The target is a response regulator from Lichenicola cladoniae: MTKFGPRVLVADDEGLVLMVMAMALEDAGYEVLTACDGAEALALIEHPDQIRLVVTDINMPAFNGFDVAKRARERHPGLPIVFVTALPDQVYARVNGEPFHCLPKPFALQRLVTTVDEMLAEL

The starting binder is a nanobody (VHH), numbered sequentially along its chain: QVQLVESGGGSVQAGGSLRLSCAASGSTSSIDVMGWYRQAPGKQRELVAAIDTPGNTEYADFVKGRFTISRDNAKNTVYLQMNSLKPEDTAVYYCKAYRLDGVRPGRNDHYWGQGTQVTVSS

Predicted complex (target, then binder):
């Protein structure tokens, strides 16, 4: 009997894209929390339950993925972040410090799963 | 609690068309996403197309406008219209249903069909 895997947060304002990413990660054994915008993502980051990784789209209204990542790291130092973006080079210009990965759009869902596996396996 | 039955597979020459159907039965209320995956021998299973309850769709890049996913909510059935088929589309096609579990957030339900073979000859 397999225990539920590490808890990951996925944030994206495109509802079907969000659900497709969540399906892929749940099939891989992760417990997935979903957020349909940055405000919902921030609320989940404040929750006392342990989130082990955040996957976030960058272009979300109100609070973008950079806002989400900043708050995540303030609350959980060292928390791994995966950004999903069409402009990966701009991520490196704006996010410094602790571990992150950037998945350029478009990407295969298996690549998302592999990236999350690798980032969490370093522990 | 949800059973999925695929139909419509078969053999067709390159350039031809097939229409796959997937009928859902059982506890089908609140299915949030239905979709199609495919797996060729020795390859990983990959998403082909997905559709949610409001009717939004997502397609894999390799589809390139050749396939269309649609649904009939009254029959709990999704369809995949496959046009301009190529030999590389040869695979077992699987229906998938996904339901958000409102009781246990983060622990959602996944259902798979048995698969239907599509073979495209040159």
């Amino acid at each position: 009997m397999t225990k539920f895997g590490p808890r990951v947060l996925v944030a994206d304002d495109e509802g079907l894209v969000l659900m497709v990413m969540a399906m892929a990660l749940e099939d891989a054994g992760y417990e997935v929390l979903t957020a349909c915008d940055g405000a919902e993502a921030l609320a989940l980051i404040e929750h006392p339950d342990q989130i082990r990784l955040v996957v976030t789209d960058i272009n979300m209204p109100a609070f973008n993925g950079f806002d989400v990542a900043k708050r995540a790291r303030e609350r959980h130092p060292g928390l791994p972040i995966v950004f999903v973006t069409a402009l990966p080079d701009q991520v490196y210009a704006r996010v410094n410090g602790e571990p992150f990965h950037c998945l350029p759009k478009p990407f295969a869902l298996q690549r998302l799963v592999t990236t999350v596996d690798e980032m969490l396996a370093e522990l | 609690q949800v059973q999925l039955v695929e139909s419509g597979g078969g053999s067709v020459q390159a350039g031809g068309s097939l229409r796959l159907s997937c009928a859902a039965s059982g506890s089908t209320s609140s299915i949030d996403v239905m979709g199609w995956y495919r797996q060729a021998p020795g390859k990983q299973r990959e998403l082909v197309a997905a559709i949610d309850t409001p009717g939004n769709t997502e397609y894999a890049d390799f589809v390139k406008g050749r396939f269309t996913i649609s649904r009939d909510n009254a029959k709990n059935t999704v369809y995949l219209q496959m046009n301009s088929l190529k030999p590389e589309d040869t695979a077992v096609y699987y229906c998938k249903a996904y339901r958000l579990d409102g009781v246990r957030p983060g622990r959602n339900d996944h259902y798979w069909g048995q698969g239907t073979q599509v073979t495209v000859s040159s």

All structures and binding effects here are computed, and only experiments could confirm them.

## Design 1

A50S+L100V+P105L+R107V is predicted to bind much more weakly than the starting sequence. In the parent's CDR3, L100 rests on M19 in a target helix, and R107 lies against target F4. CDR2's A50 and CDR3's P105 only graze the target. Valine shortens both contacting side chains, which may matter, but the model cannot place this variant reliably. The parent stays.

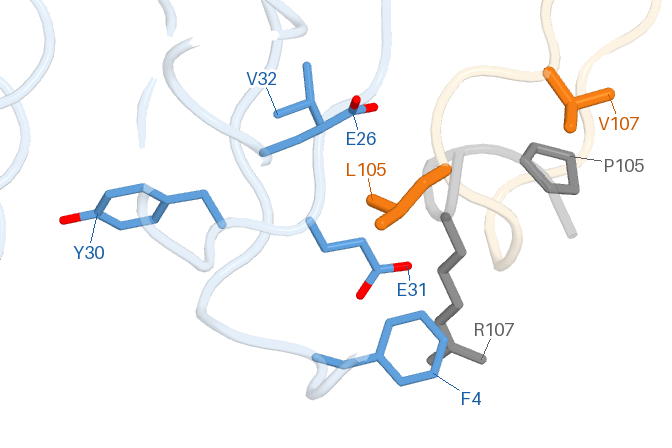
P105L+R107V near target F4, E26, E31 and V32, with old side chains gray, new ones orange and target residues blue. Dashes in these pictures mark polar contacts in a single prediction; the text follows the consensus of the predictions, so the two can differ.

## Design 2

D101R+D109T underperforms badly in silico and is dropped. Neither CDR3 aspartate has a stable contact with the target, and the variant has no dependable pose, so contacts do not explain the loss.

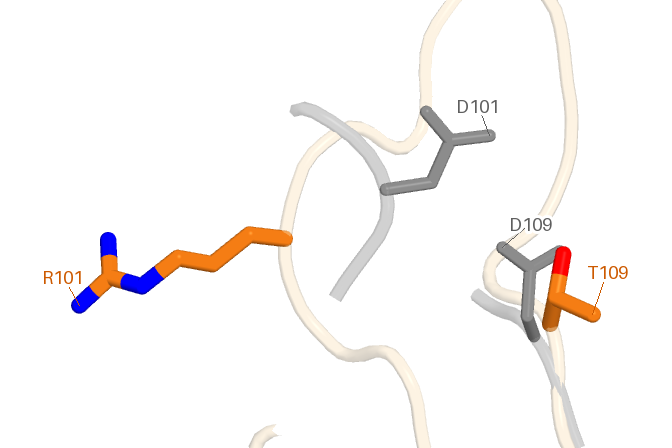
D101R+D109T laid onto the parent's pose, with no target residue close enough to draw.

## Design 3

By the model, Y98K+R107L is far less likely to bind. The parent's Y98, in CDR3, does two jobs: it covers target M19, M23 and E26, and it hydrogen-bonds to E26. Lysine could pair with a glutamate, but it lacks a broad ring to lay over methionines. That is a plausible cost, although the pose is uncertain and the binder's F4 contact, R107, changes too. Neither mutation is kept.

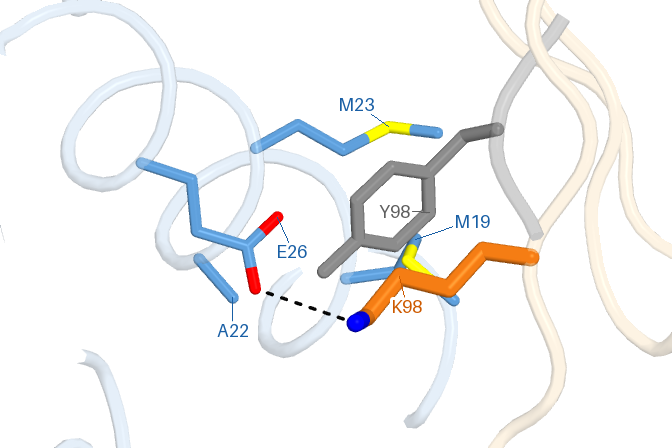
Y98K beside target M19, A22, M23 and E26.

## Design 4

E58M+P105F+R107D+H110S is predicted to bind far more weakly, leaving the parent in place. CDR2's E58 normally leans on target L16 and V17, while CDR3's H110 touches target M23 and hydrogen-bonds to E26 and D27. Serine is probably too short to do the same, but no trustworthy pose emerges to show it.

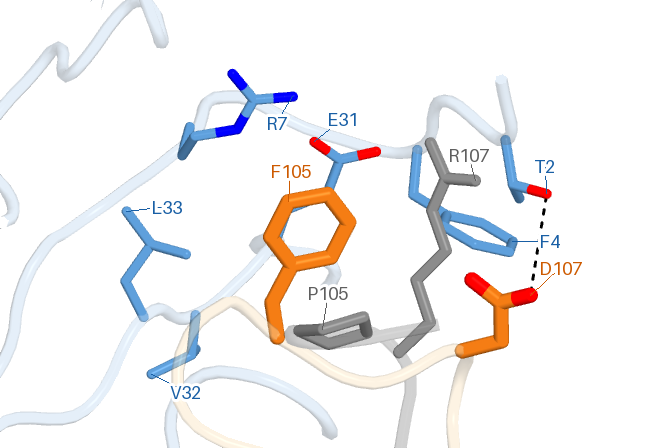
P105F+R107D near target F4, R7, E31, V32 and L33.

## Design 5

E58M+P105F+G106K+R107D performs about as well as the parent in silico. The binder shifts, and F105 settles among target M19, A22, M23, E26, V32 and T34, forming a backbone hydrogen bond with V32. Binder K106 takes over target F4 from position 107, and M58 meets target L16 and V20. However, binder K96 loses its salt bridge to target D27, and Y98 loses its hydrogen bond to E26.

New packing seems to offset lost polar contacts, and the parent is retained. The contrast with design 4 suggests that keeping H110, adding K106, or both makes the shared mutations tolerable.

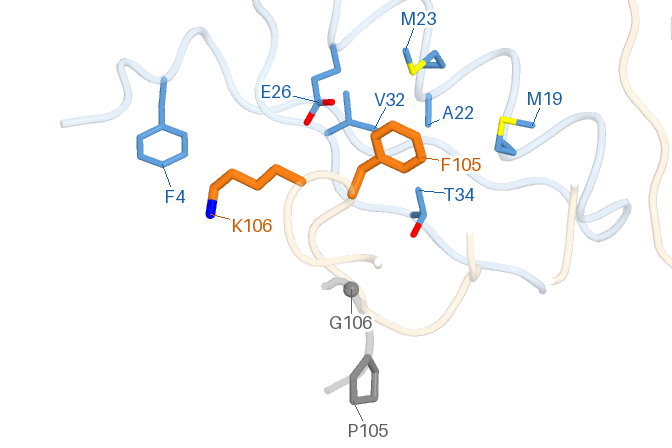
P105F+G106K with target F4, M19, M23, E26 and V32, the old binder laid onto the new pose.

## Design 6

I51Y+N56A+Y98Q+N108Y fares much worse in silico and is discarded. CDR2's I51 and N56 only brush target L16, whereas CDR3's Y98 and N108 both hydrogen-bond to target E26. Glutamine can donate a hydrogen bond but cannot reproduce tyrosine's flat surface. Disturbing both E26 partners may be the problem, though the variant's placement is too uncertain to tell.

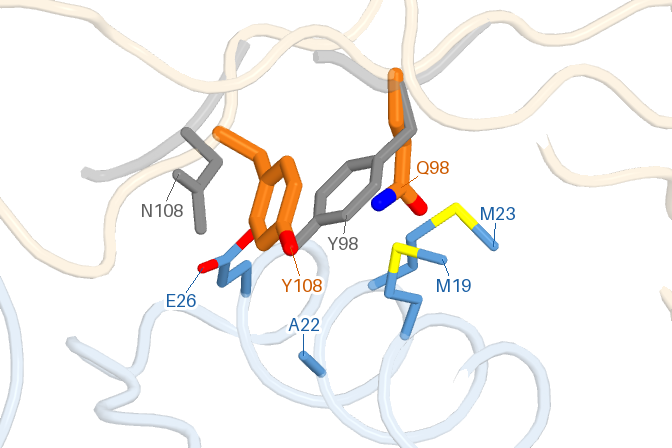
Y98Q+N108Y laid onto the parent's pose, near target M19, A22, M23 and E26.

## Design 7

K96R+G102T, both in CDR3, is predicted to bind more tightly and becomes the parent sequence. Like the lysine before it, R96 lies against target M23 and forms a salt bridge with D27. Arginine's broad guanidinium group may engage that carboxylate better. Binder T102 makes no lasting contact, but it could help by restricting a flexible loop, so the credit remains shared. Elsewhere, CDR1's D32 gains contact with target M19, and binder H110 gives up its hydrogen bond to D27.

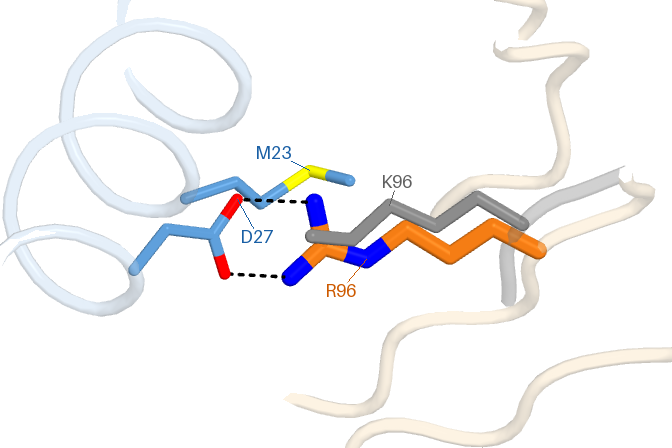
K96R beside target M23 and D27.

## Design 8

D52R+R96N is much less likely to bind, by the model, and is not carried forward. Asparagine at binder position 96 is short and neutral, so it cannot form the salt bridge to target D27. In CDR2, a long, positive arginine replaces the aspartate lying against target L16. Either could hurt, and there is no reliable complex to inspect.

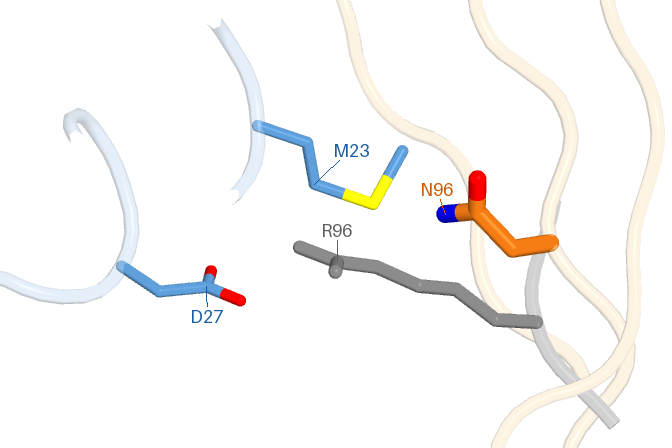
R96N beside target M23 and D27.

## Design 9

L100M+R104Y+G106K+D109T outperforms the parent in silico. In CDR3, M100 keeps leucine's contact with target M19, and its flexible chain may fit there more comfortably. K106 reaches target F4, where glycine had only skimmed E31 and V32. Lysine's hydrocarbon stem suits an aromatic neighbor, and the same contact appeared in design 5. Binder Y104 and T109 have no steady partners, while Y98 loses touch with target M19. The F4 contact may explain the gain, but no mutation is isolated. All four enter the parent sequence.

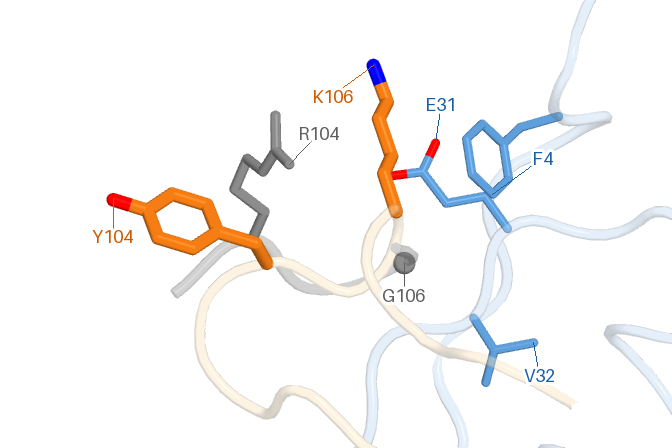
G106K+R104Y near target F4, E31 and V32.

## Design 10

D101R+P105D is predicted to bind much more weakly. The binder moves, and R101, where aspartate had no stable partner, lies on L33 in a target strand and makes backbone hydrogen bonds with T34. Binder D105 loses proline's light touch on target V32 and L33.

Binder Y98, M100 and Y104 gain contacts with target A22, L18 and R7, respectively. However, framework L47 leaves target L109, E58 leaves V17, and N108 loses its hydrogen bond to E26. Attractive new contacts do not ensure a better prediction, and the parent is unchanged.

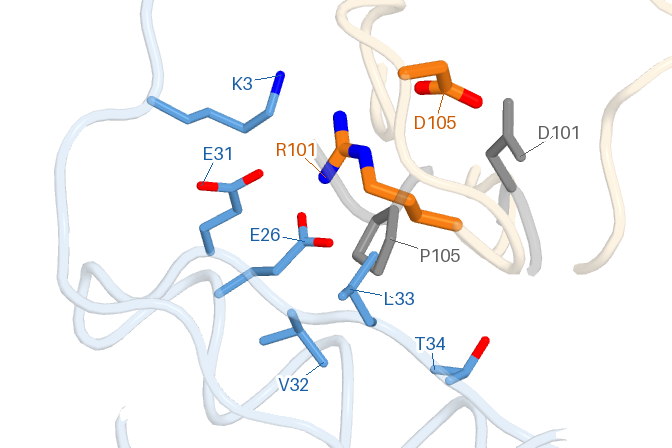
D101R+P105D near target E31, V32, L33 and T34, the old binder laid onto the new pose.

## Design 11

With Y59G+R96N+Y98R+N108D, the design underperforms by a wide margin in silico and is set aside. Binder Y59, in CDR2, has no steady contact, but the other positions face the target's acidic E26 and D27. N96 cannot supply the salt bridge, R98 replaces the aromatic ring, and D108 would put a negative charge beside E26. These are likely liabilities, inferred from the parent because the variant has no convincing pose.

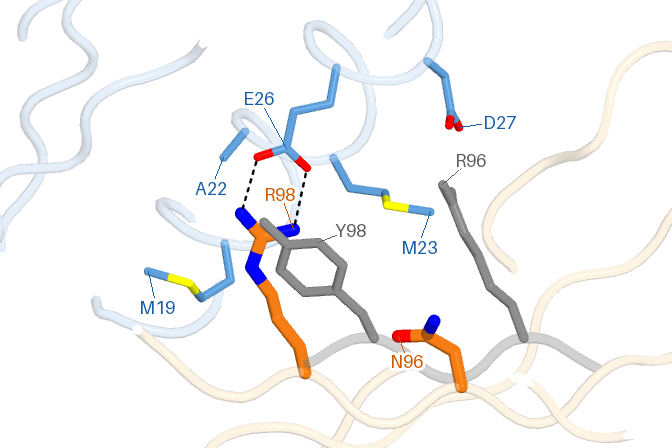
Y98R+R96N beside target M19, M23, E26 and D27.

## Design 12

The model rates D32M+V33R+Y59G+K106D far less likely to bind and finds no clear placement for it. In the parent's CDR1, D32 touches target M19, and V33 sits against L16, M19 and M23. A bulky, charged arginine probably fits that hydrophobic patch poorly. K106D also shortens the binder's contact with target F4 and reverses its charge. None of these mutations is retained.

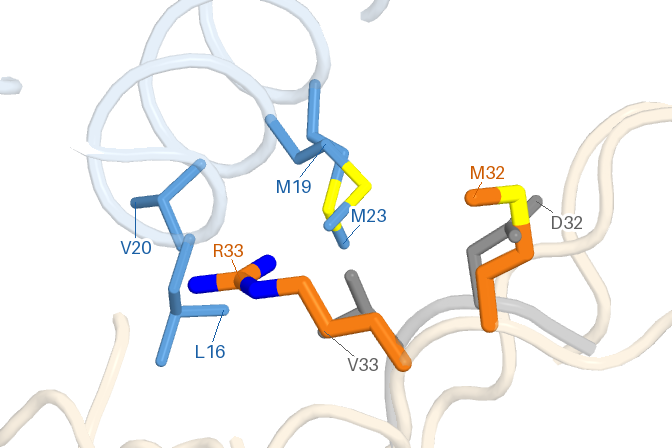
V33R+D32M laid onto the parent's pose, near target L16, M19, V20 and M23.

## Design 13

Predicted binding is much weaker for D52F+Y59R+Y98K+M100L, so the parent stands. Phenylalanine at binder position 52 might suit target L16 chemically, but it needs more room than aspartate. The binder also loses the Y98 ring that meets target M23 and E26, and position 100 reverts to leucine beside M19. With no credible pose, the recurring loss of Y98 is a suspect rather than a proven cause.

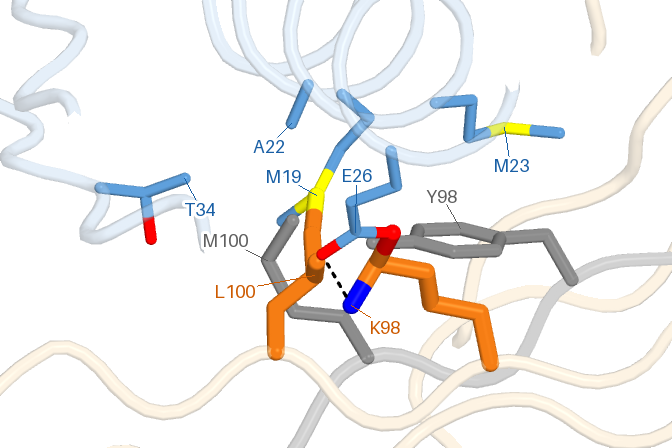
Y98K+M100L near target M19, A22, M23, E26 and T34.

## Design 14

E58M+M100L+Y104R+H110Y falls far short of the parent in silico and is dropped. Binder M58 was tolerated in design 5, and L100 and R104 both occur in the starting sequence. The unfamiliar mutation is H110Y, which enlarges a residue that touches target M23 and hydrogen-bonds to E26. Crowding is possible, but the uncertain pose leaves the cause open.

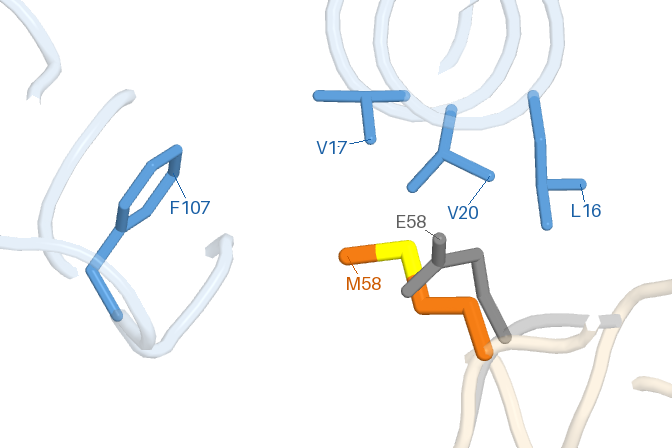
E58M near target L16, V17, V20 and F107.

## Design 15

D52G+R96K+M100L+P105S is, by the model, much less likely to bind. Binder K96 and L100 contacted target D27 and M19 in the starting design, so neither is inherently unsuitable. G52 removes a side chain from target L16, and S105 may loosen CDR3 by replacing a rigid proline. No reliable structure tests these ideas, and the parent stays.

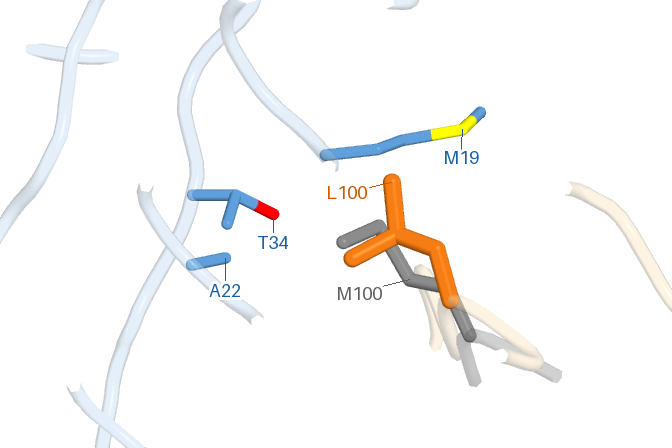
M100L near target M19, A22 and T34.

## Design 16

N56S+R96Q is predicted to bind far more weakly and is not kept. Binder S56 still contacts target L16, as asparagine does in the current parent. Q96, however, only grazes target M23 and loses the salt bridge to D27. Framework R45 pairs with D27 instead, apparently without making up the loss. Although two residues change, this is the clearest suggestion that position 96 needs a long, positive side chain.

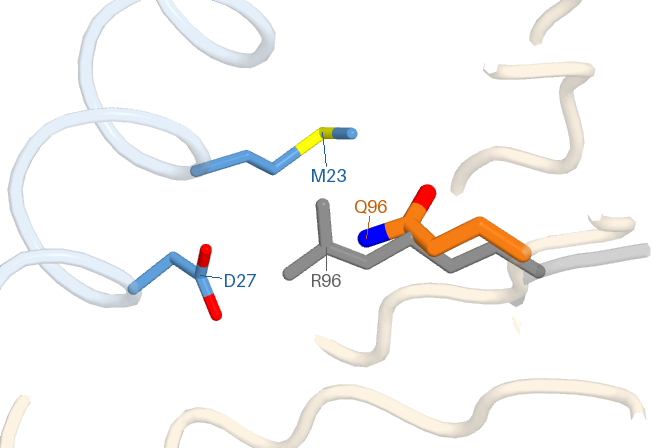
R96Q beside target M23 and D27.

## Design 17

V33A+D101R+P105D+H110S is predicted to bind more tightly, and it replaces the parent. The pose shifts, with R101 again lying on target L33 and making backbone hydrogen bonds with T34. Binder A33 keeps target M19 but releases L16 and M23. S110 gives up histidine's contact with M23 and hydrogen bond to E26, only brushing E26, while D105 grazes target E31.

As in design 10, the binder loses its L47 contact with target L109, its E58 contact with V17 and its N108 hydrogen bond to E26. Here, though, L47 and E58 both reach target V20, and Y98 regains M19. The two designs differ only by V33A+H110S, so one or both of these turn a large predicted loss into a gain. Smaller side chains may let the binder settle against the helix while CDR3 holds the strand.

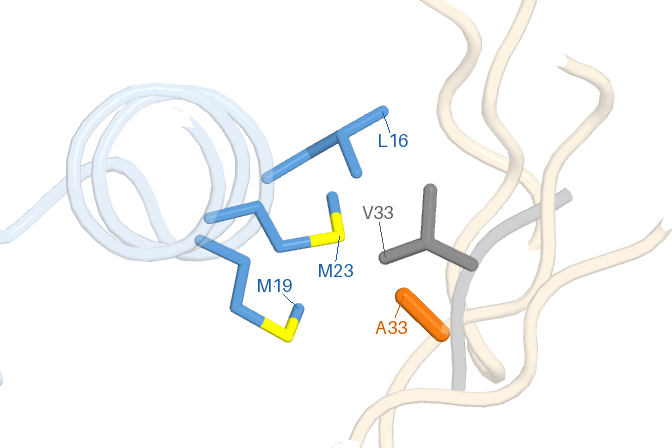
V33A beside target L16, M19 and M23.

## What the predictions favor

Design 17 is the best overall. It combines the mutations of designs 7, 9 and 17, far outperforms the starting sequence in silico, and has a confidently modelled interface.

Its sequence is: QVQLVESGGGSVQAGGSLRLSCAASGSTSSIDAMGWYRQAPGKQRELVAAIDTPGNTEYADFVKGRFTISRDNAKNTVYLQMNSLKPEDTAVYYCRAYRMRTVYDKRNTSYWGQGTQVTVSS

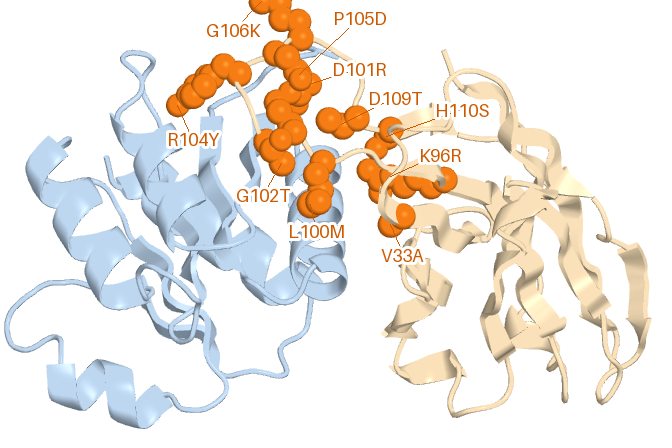
The whole final complex, with the target pale blue, the binder pale orange and side chains that differ from the start as orange spheres.

The predictions favor close packing over the target's hydrophobic helix face at L16, M19, V20, A22 and M23. Binder D32, A33, L47, D52, E58, Y98 and M100 cover it, with a small residue at 33 and a flexible, nonpolar one at 100.

The acidic end of that helix calls for a long, positive side chain at binder position 96, preferably arginine, to pair with target D27. Target E26 takes hydrogen bonds from binder Y98 and T109. Tyrosine at 98 supplies both packing and a donor, and every design replacing it does much worse in silico, though always alongside other mutations.

CDR3 extends the interface beyond the helix. R101 binds along target L33 and T34, M100 reaches T34 and C36, and K106's long chain meets F4. The aromatic Y104 lies against target R7, L33, L44, H47 and D49 and hydrogen-bonds to the backbone of L44.

The predictions argue against a neutral residue at 96, loss of the ring at 98 and, more tentatively, a bulky charge at 33. They also warn against judging mutations out of context: D101R+P105D is favored only when accompanied by smaller side chains at 33 and 110.